# Designing an antibody Fv against a PPC domain

The target is a PPC domain-containing protein from Actinomycetota, and the sequence shown may be a single domain of it.

Target sequence: MYTRKYKVNRQKVHYVKFDKDTYLLESLTEYAINNKIKTAEISFIGAVQNLNVVYFNQETKEYEDHFFDGGFEVLSGLGNITLFENKPLVHIHISVSDKDGKAFGGHLVNGTKIWLIEAIIKQPTFIGKNYINRYFDEELCLNVWND

Starting Fv: VH: EVQLVQSGPELKKPGASVKVSCKASGYDVFLYDLNWVRQAPGQGLEWMGWIYMNFGKITYADDFKGRFVFSLDTSVSTAYLQISSLKAEDTAVYYCERIFGEGNWGQGTLVTVSS VL: DIQVTQSPSSLSASVGDRVTITCITSTDIGNRLNWYQQKPGKVPKLLISGNRFLEPGVPSRFSGSGSGTDFTLTISSLQPEDVATYYCLQLQIKSGTFGQGTKVEIK

Structure prediction before any mutation:
């Protein structure tokens, strides 16, 4: 088990509406860069015009693309922002429903186009120079929290 | 204004190396994934591979595994393509392309390999 | 790798004609296909992403259709400025492939 416990210096809470025809993961990442967010919790709901997600195949240790056309309700977008190679990495798992109410989702990747997204971003700063970092784990073949 | 500005043309002999740069201006290069694309004279576009920023992953097309190396320097918002052991068949225009958002192509870098 | 077969390799049509260009992939790629235009002597330009999202500034006479393995770029009314070579690109996390290109000319 990997754990870190930090004392919070300040917490900012961002309420952000992302506009139609922009890209979801890219807009979240741009927001994080422009606001110098290094550690955060993200949640959002809304609607998208398509869905680009991946699935990590634990047998092959490779990602598989799952791309879906059509408009979807965003039932939940949940994730975090932590540092990878000194840049904010936005890690999101998203669930959506289609016109028939069937739900599906995955690990959000670039190319998901927004209809409307309403996001809450909770950004702590910690006492000292304490941030959460990701490094590549050779056994898992994933970028995980580590130091 | 969002731009990808590539380094100038290169004239090389077989066996030499070349490093093509692709500088992003008007945005942080980390924000969008980046394709490298080759076009030999009079030929179609060939996908060489891409830098997948969200995972820090580089994928090469099968024909470009080995002598072709992509790299990224986020401190100067620049991507690089290095080609080693140049062959005459490497003569081409090399493009970088920003994927998603405003589609944008670098102006291309002509690499000429001749004796 | 995923193979992409683009057809026709060239076509000639009159101004105002409806033009279609097809790309067929060796495996189901969902909708992850882009269409590009390259005018003579120019750098390529993205027209359509995700096989249906028209890029800003691209005329509405361009459209993409299909899914899975069969994809079509349509120019509903060909204009003189549409003389170019058109390419499709399938792009996934572990592979990418351009079609061979379709040269479009005016009669």

The site spans a target helix (E26 to I33), strands carrying Y63, D65, F67, K87 and H107, and loops carrying Y23, Q49, D69 and N110. Numbering is sequential along each chain, not by an antibody scheme. All structures and binding outcomes here are computed, not measured in the lab. Each round changes the parent sequence, the best design so far.

## Round 1: heavy-chain D28→N, F30→T; light-chain R32→M

If these were the only differences from the parent sequence, would predicted binding remain the same?

Result: No, it would fall sharply. In CDR-H1, N28 loses aspartate's salt bridge to target K87, and the smaller T30 no longer reaches target T29. Light-chain M32 still contacts target F67. The thinner CDR-H1 contact may explain the drop.

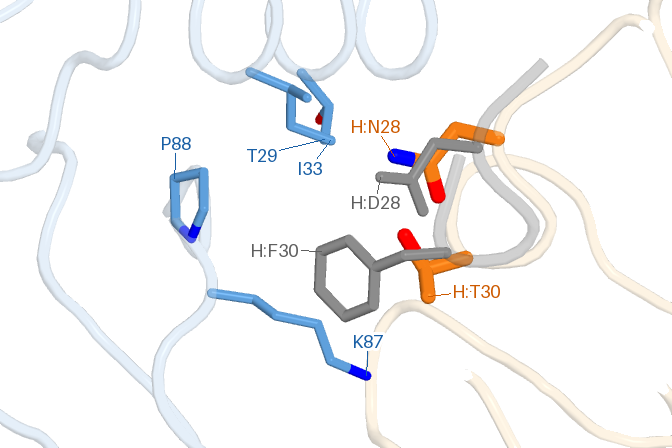
Heavy-chain F30→T and D28→N beside target T29, I33, K87 and P88, with old side chains gray, new ones orange and target residues blue. Only one of the repeated predictions is pictured each time, with dashes for its possible hydrogen bonds; the description keeps to bonds found in a majority of the models.

## Round 2: heavy-chain D28→E, G56→R; light-chain N31→G

Does this variant show enhanced predicted affinity over the parent sequence?

Result: Yes, enhanced. In CDR-H2, where glycine only grazed target F84, R56 lies against it and forms a salt bridge with target E85. This plausibly outweighs two losses: heavy-chain E28 keeps target I33 but not the K87 bridge, and light-chain G31 gives up target D69. All three changes carry forward.

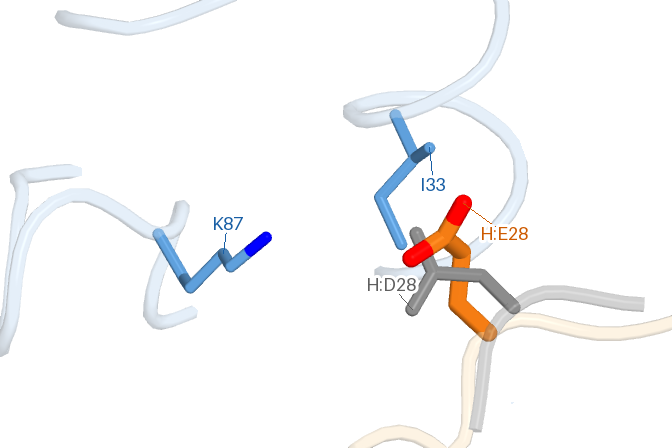
Heavy-chain D28→E beside target I33 and K87.

## Round 3: heavy-chain N54→H; light-chain Q92→L, I93→L

True or false: this variant is predicted to bind less tightly than the parent sequence.

Result: False; modelled binding is roughly equal. In CDR-H2, H54 settles against target L25 and L89 and hydrogen-bonds to target H107. In CDR-L3, L92 adds contact with target D65, and L93 reaches target Y63. The extra contacts bring no clear gain, so the parent stays.

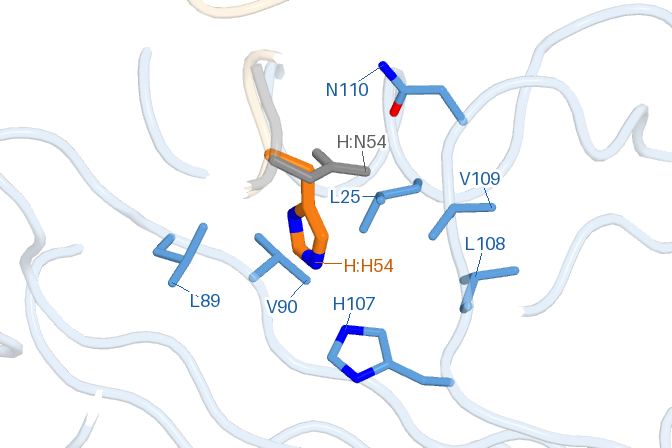
Heavy-chain N54→H among target L25, L89, V90 and H107 to N110.

## Round 4: heavy-chain E28→S; light-chain K94→H

Would ordering this variant be expected to give a better binder than the parent sequence?

Result: No, an equivalent one is predicted. The short heavy-chain S28 nearly loses target I33, while H94 in CDR-L3 keeps target E62 and adds a hydrogen bond to the target Y63 backbone. The effects may cancel, or both may be small. Neither change is kept.

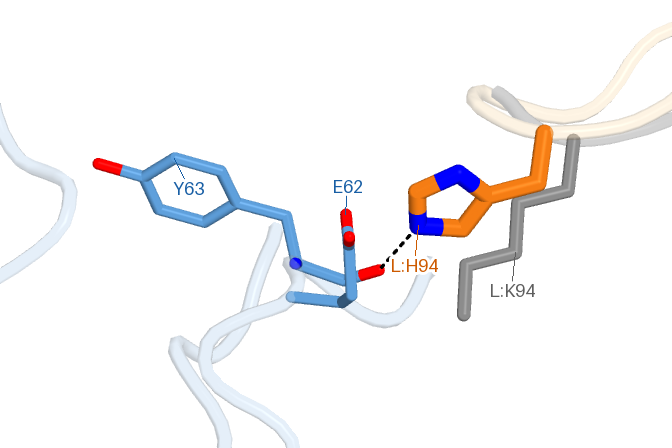
Light-chain K94→H beside target E62 and Y63.

## Round 5: heavy-chain Y32→F; light-chain R32→Y

Are these changes predicted to be deleterious to binding?

Result: No, they are neutral in the model. Heavy-chain F32 still rests on target E26, suggesting that the hydroxyl is dispensable here. In CDR-L1, the broad Y32 ring keeps target F67 and also reaches target N52 and G111. The parent stays.

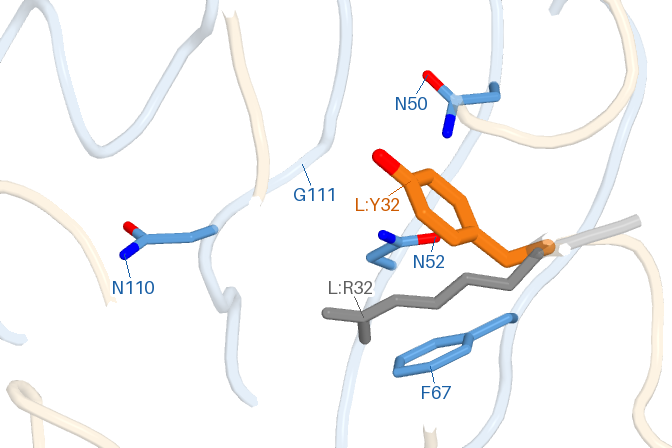
Light-chain R32→Y among target N50, N52, F67, N110 and G111.

## Round 6: heavy-chain L31→V; light-chain G30→N, I93→L

Claim: this variant is a better predicted binder than the parent sequence. Agree or disagree?

Result: Agree, it is modelled to bind better. The compact heavy-chain V31 trades target I33 for E26 along the helix, and neighbouring Y32 gains a hydrogen bond to target E30. Light-chain N30 contacts target F67, which glycine only brushed, and L93 adds target Y63. L93 also appeared in neutral round 3, so the other changes may matter more. All three carry forward.

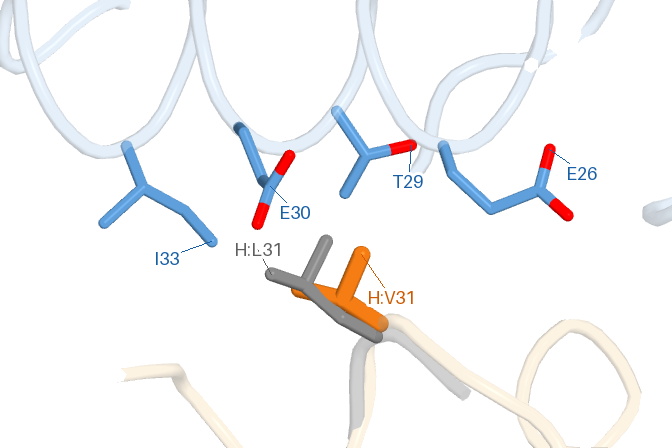
Heavy-chain L31→V against target E26, T29, E30 and I33.

## Round 7: heavy-chain V31→I, F100→R; light-chain Q92→W

With only these differences from the parent sequence, would predicted binding remain the same?

Result: No, it would drop steeply. Heavy-chain I31 adds target I33, and light-chain W92 keeps target F67. In CDR-H3, R100 retains target Y23, N110 and G111 and gains a salt bridge to target E26. Light-chain N30 and L93 lose target F67 and Y63, respectively, but the contacts do not readily explain so large a fall.

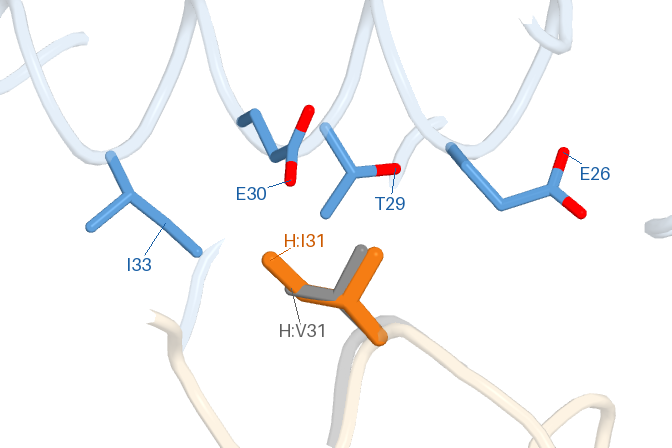
Heavy-chain V31→I against target E26, T29, E30 and I33.

## Round 8: heavy-chain Y27→N, R56→Q; light-chain R32→N

Does this variant show enhanced predicted affinity over the parent sequence?

Result: No, greatly diminished. Heavy-chain N27 in CDR-H1 gains a hydrogen bond to target E30, and light-chain N32 still touches target F67. Heavy-chain Q56 keeps target F84 but, being uncharged, loses the salt bridge to E85. That loss may contribute, as may the shorter light-chain residue.

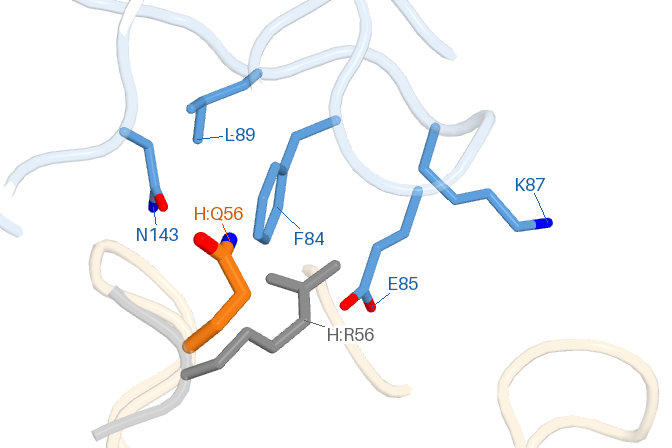
Heavy-chain R56→Q near target F84, E85, K87, L89 and N143.

## Round 9: heavy-chain G101→L; light-chain R52→Q, E55→W

True or false: this variant is predicted to bind less tightly than the parent sequence.

Result: True, far less tightly in the model. In CDR-L2, R52 pairs with target D69 and hydrogen-bonds to the target Q49 backbone; Q52 does neither, a likely cost. Light-chain W55 gains contact with target Y23, while L101 in CDR-H3 finds no stable partner.

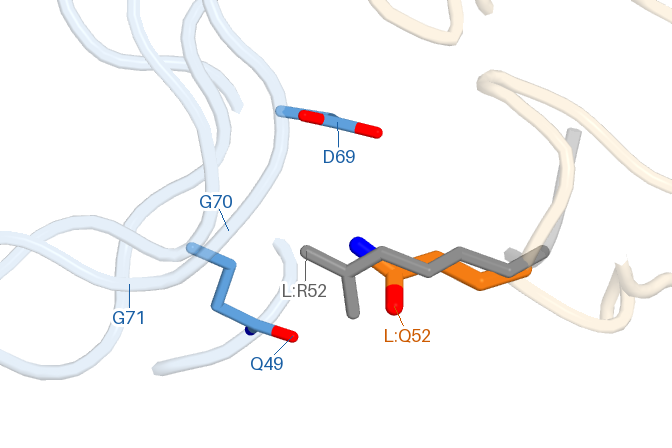
Light-chain R52→Q near target Q49, D69, G70 and G71.

## Round 10: heavy-chain D33→F, F55→P, F100→L

Would ordering this variant be expected to give a better binder than the parent sequence?

Result: No, a worse one is predicted. In CDR-H1, F33 cannot make aspartate's hydrogen bond to target N110. In CDR-H2, P55 keeps target Y63 but loses V54, H107 and V109. L100 keeps target Y23 but loses N110 and G111. Together they appear to loosen the hold around the target's N110 loop.

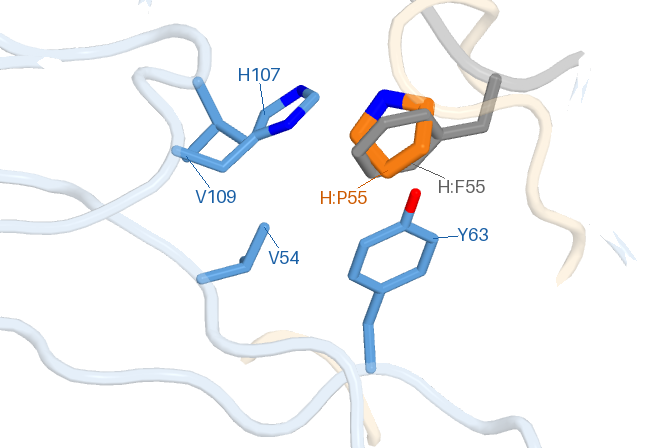
Heavy-chain F55→P near target V54, Y63, H107 and V109.

## Round 11: heavy-chain Y27→K; light-chain R32→N, S49→N

Are these changes predicted to be deleterious to binding?

Result: Yes, deleterious in the model. Heavy-chain K27 gains a salt bridge to target E30, and light-chain framework N49 a hydrogen bond to target Y23. Light-chain N32 keeps target F67, though Q92 loses it. The contacts explain little. As in round 8, heavy-chain Y27 and light-chain R32 are both replaced, so either could be responsible.

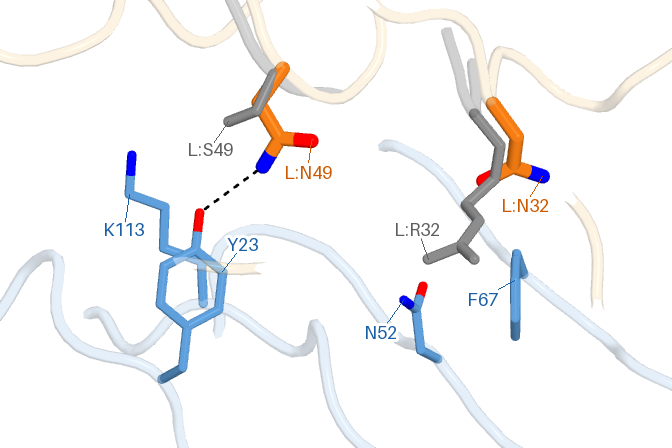
Light-chain R32→N and S49→N near target Y23, N52, F67 and K113.

## Round 12: heavy-chain Y32→P; light-chain S49→R, L91→S

Claim: this variant is a better predicted binder than the parent sequence. Agree or disagree?

Result: Disagree; it is modelled to bind much worse. Heavy-chain P32 loses tyrosine's contacts with target E26 and E30, neighbouring residues lose helix contacts too, and the Fv shifts position. Light-chain R49 reaches target Y23, while S91 in CDR-L3 loses a faint contact with target F67. Proline may distort CDR-H1 as well as removing its ring contact.

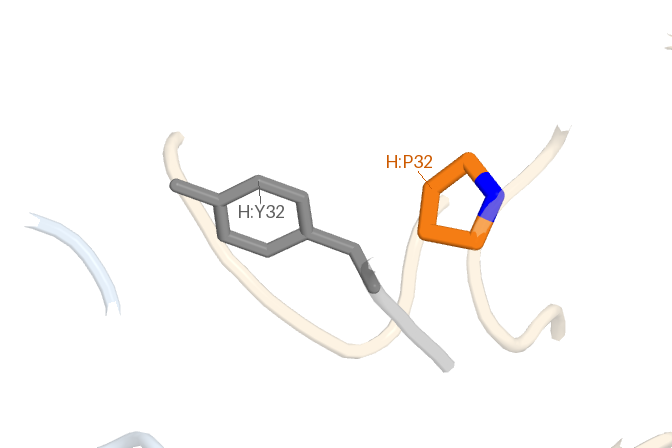
Heavy-chain Y32→P, with the old binder overlaid on the new pose and no target residue near enough to draw.

## Round 13: heavy-chain F55→I; light-chain F53→W

With only these differences from the parent sequence, would predicted binding remain the same?

Result: No, it would increase. In CDR-L2, W53 keeps target Q49, N50 and K113 and adds a hydrogen bond to Q49, which phenylalanine's side chain cannot make. Heavy-chain I55 loses target V54 and V109 but, unlike proline, holds both Y63 and H107. The new bond may drive the gain, though neither change is tested alone. Both carry forward.

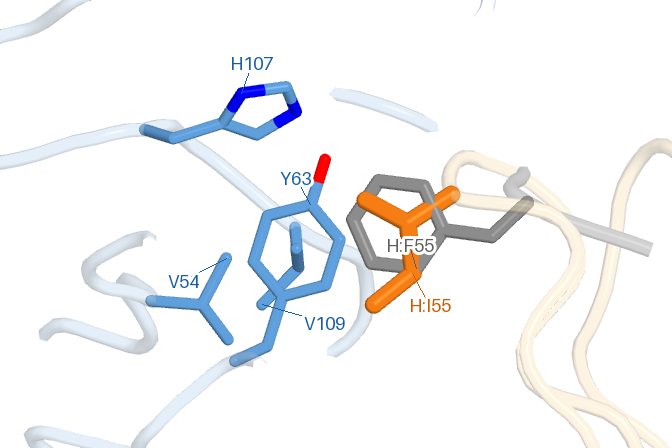
Heavy-chain F55→I near target V54, Y63, H107 and V109.

## Round 14: heavy-chain D33→E; light-chain Q92→G, L93→P

Does this variant show enhanced predicted affinity over the parent sequence?

Result: No, strongly diminished. Heavy-chain E33 preserves the hydrogen bond to target N110, and light-chain G92, like glutamine, only grazes target F67. Light-chain P93 loses leucine's packing along target Y63 to D65 and its backbone hydrogen bond to D65. Proline lacks a backbone NH, so it probably detaches CDR-L3 from this strand.

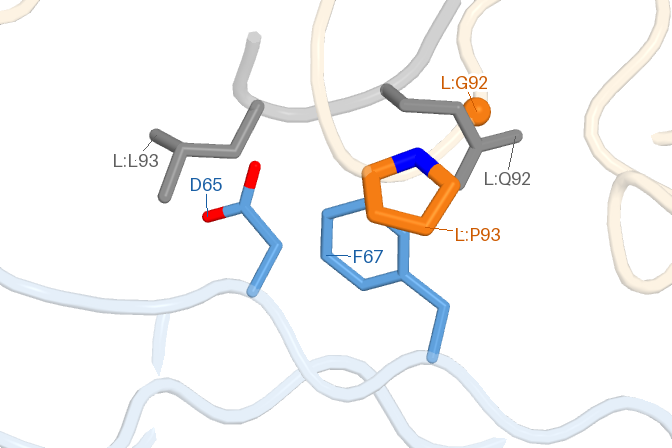
Light-chain L93→P and Q92→G near target D65 and F67, with the old binder overlaid on the new pose.

## The best design overall

The round 13 design is the best, with a confidently modelled interface and far better predicted binding than the start. It carries heavy-chain D28→E, L31→V, F55→I and G56→R, and light-chain G30→N, N31→G, F53→W and I93→L.

Final Fv: VH: EVQLVQSGPELKKPGASVKVSCKASGYEVFVYDLNWVRQAPGQGLEWMGWIYMNIRKITYADDFKGRFVFSLDTSVSTAYLQISSLKAEDTAVYYCERIFGEGNWGQGTLVTVSS VL: DIQVTQSPSSLSASVGDRVTITCITSTDINGRLNWYQQKPGKVPKLLISGNRWLEPGVPSRFSGSGSGTDFTLTISSLQPEDVATYYCLQLQLKSGTFGQGTKVEIK

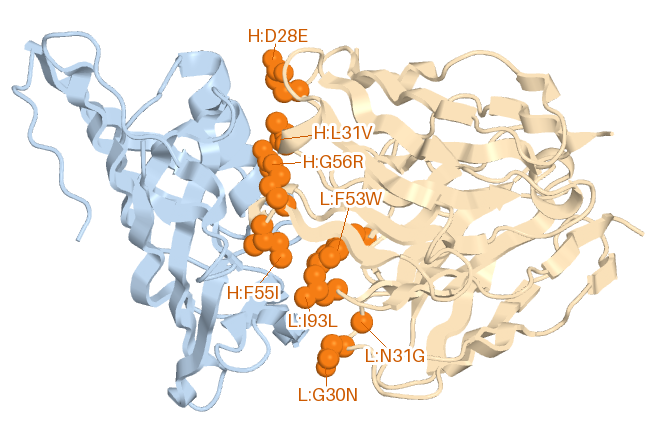
The final complex, with the target pale blue, the binder pale orange and side chains that differ from the start as orange spheres.

## What this target wants

Every round combines changes, so these preferences are inferences. On the heavy chain, the predictions favor F30, a compact V31 and an aromatic residue at 32 against the target helix. They favor D33 and F100 at target N110, and a hydrophobic residue at 55 that reaches target Y63 and H107. R56 suits target F84 and E85, although its salt bridge is absent from the final model.

On the light chain, they favor R52 opposite target D69, W53 at target Q49, and N30 with arginine or tyrosine at 32 against target F67. Position 93 suits leucine or isoleucine, with its backbone bonded to target D65.

The predictions argue against proline at heavy-chain 32 or 55 or light-chain 93, against neutralizing heavy-chain R56 or light-chain R52, and against replacing heavy-chain Y27 or F100 for the sake of a new salt bridge.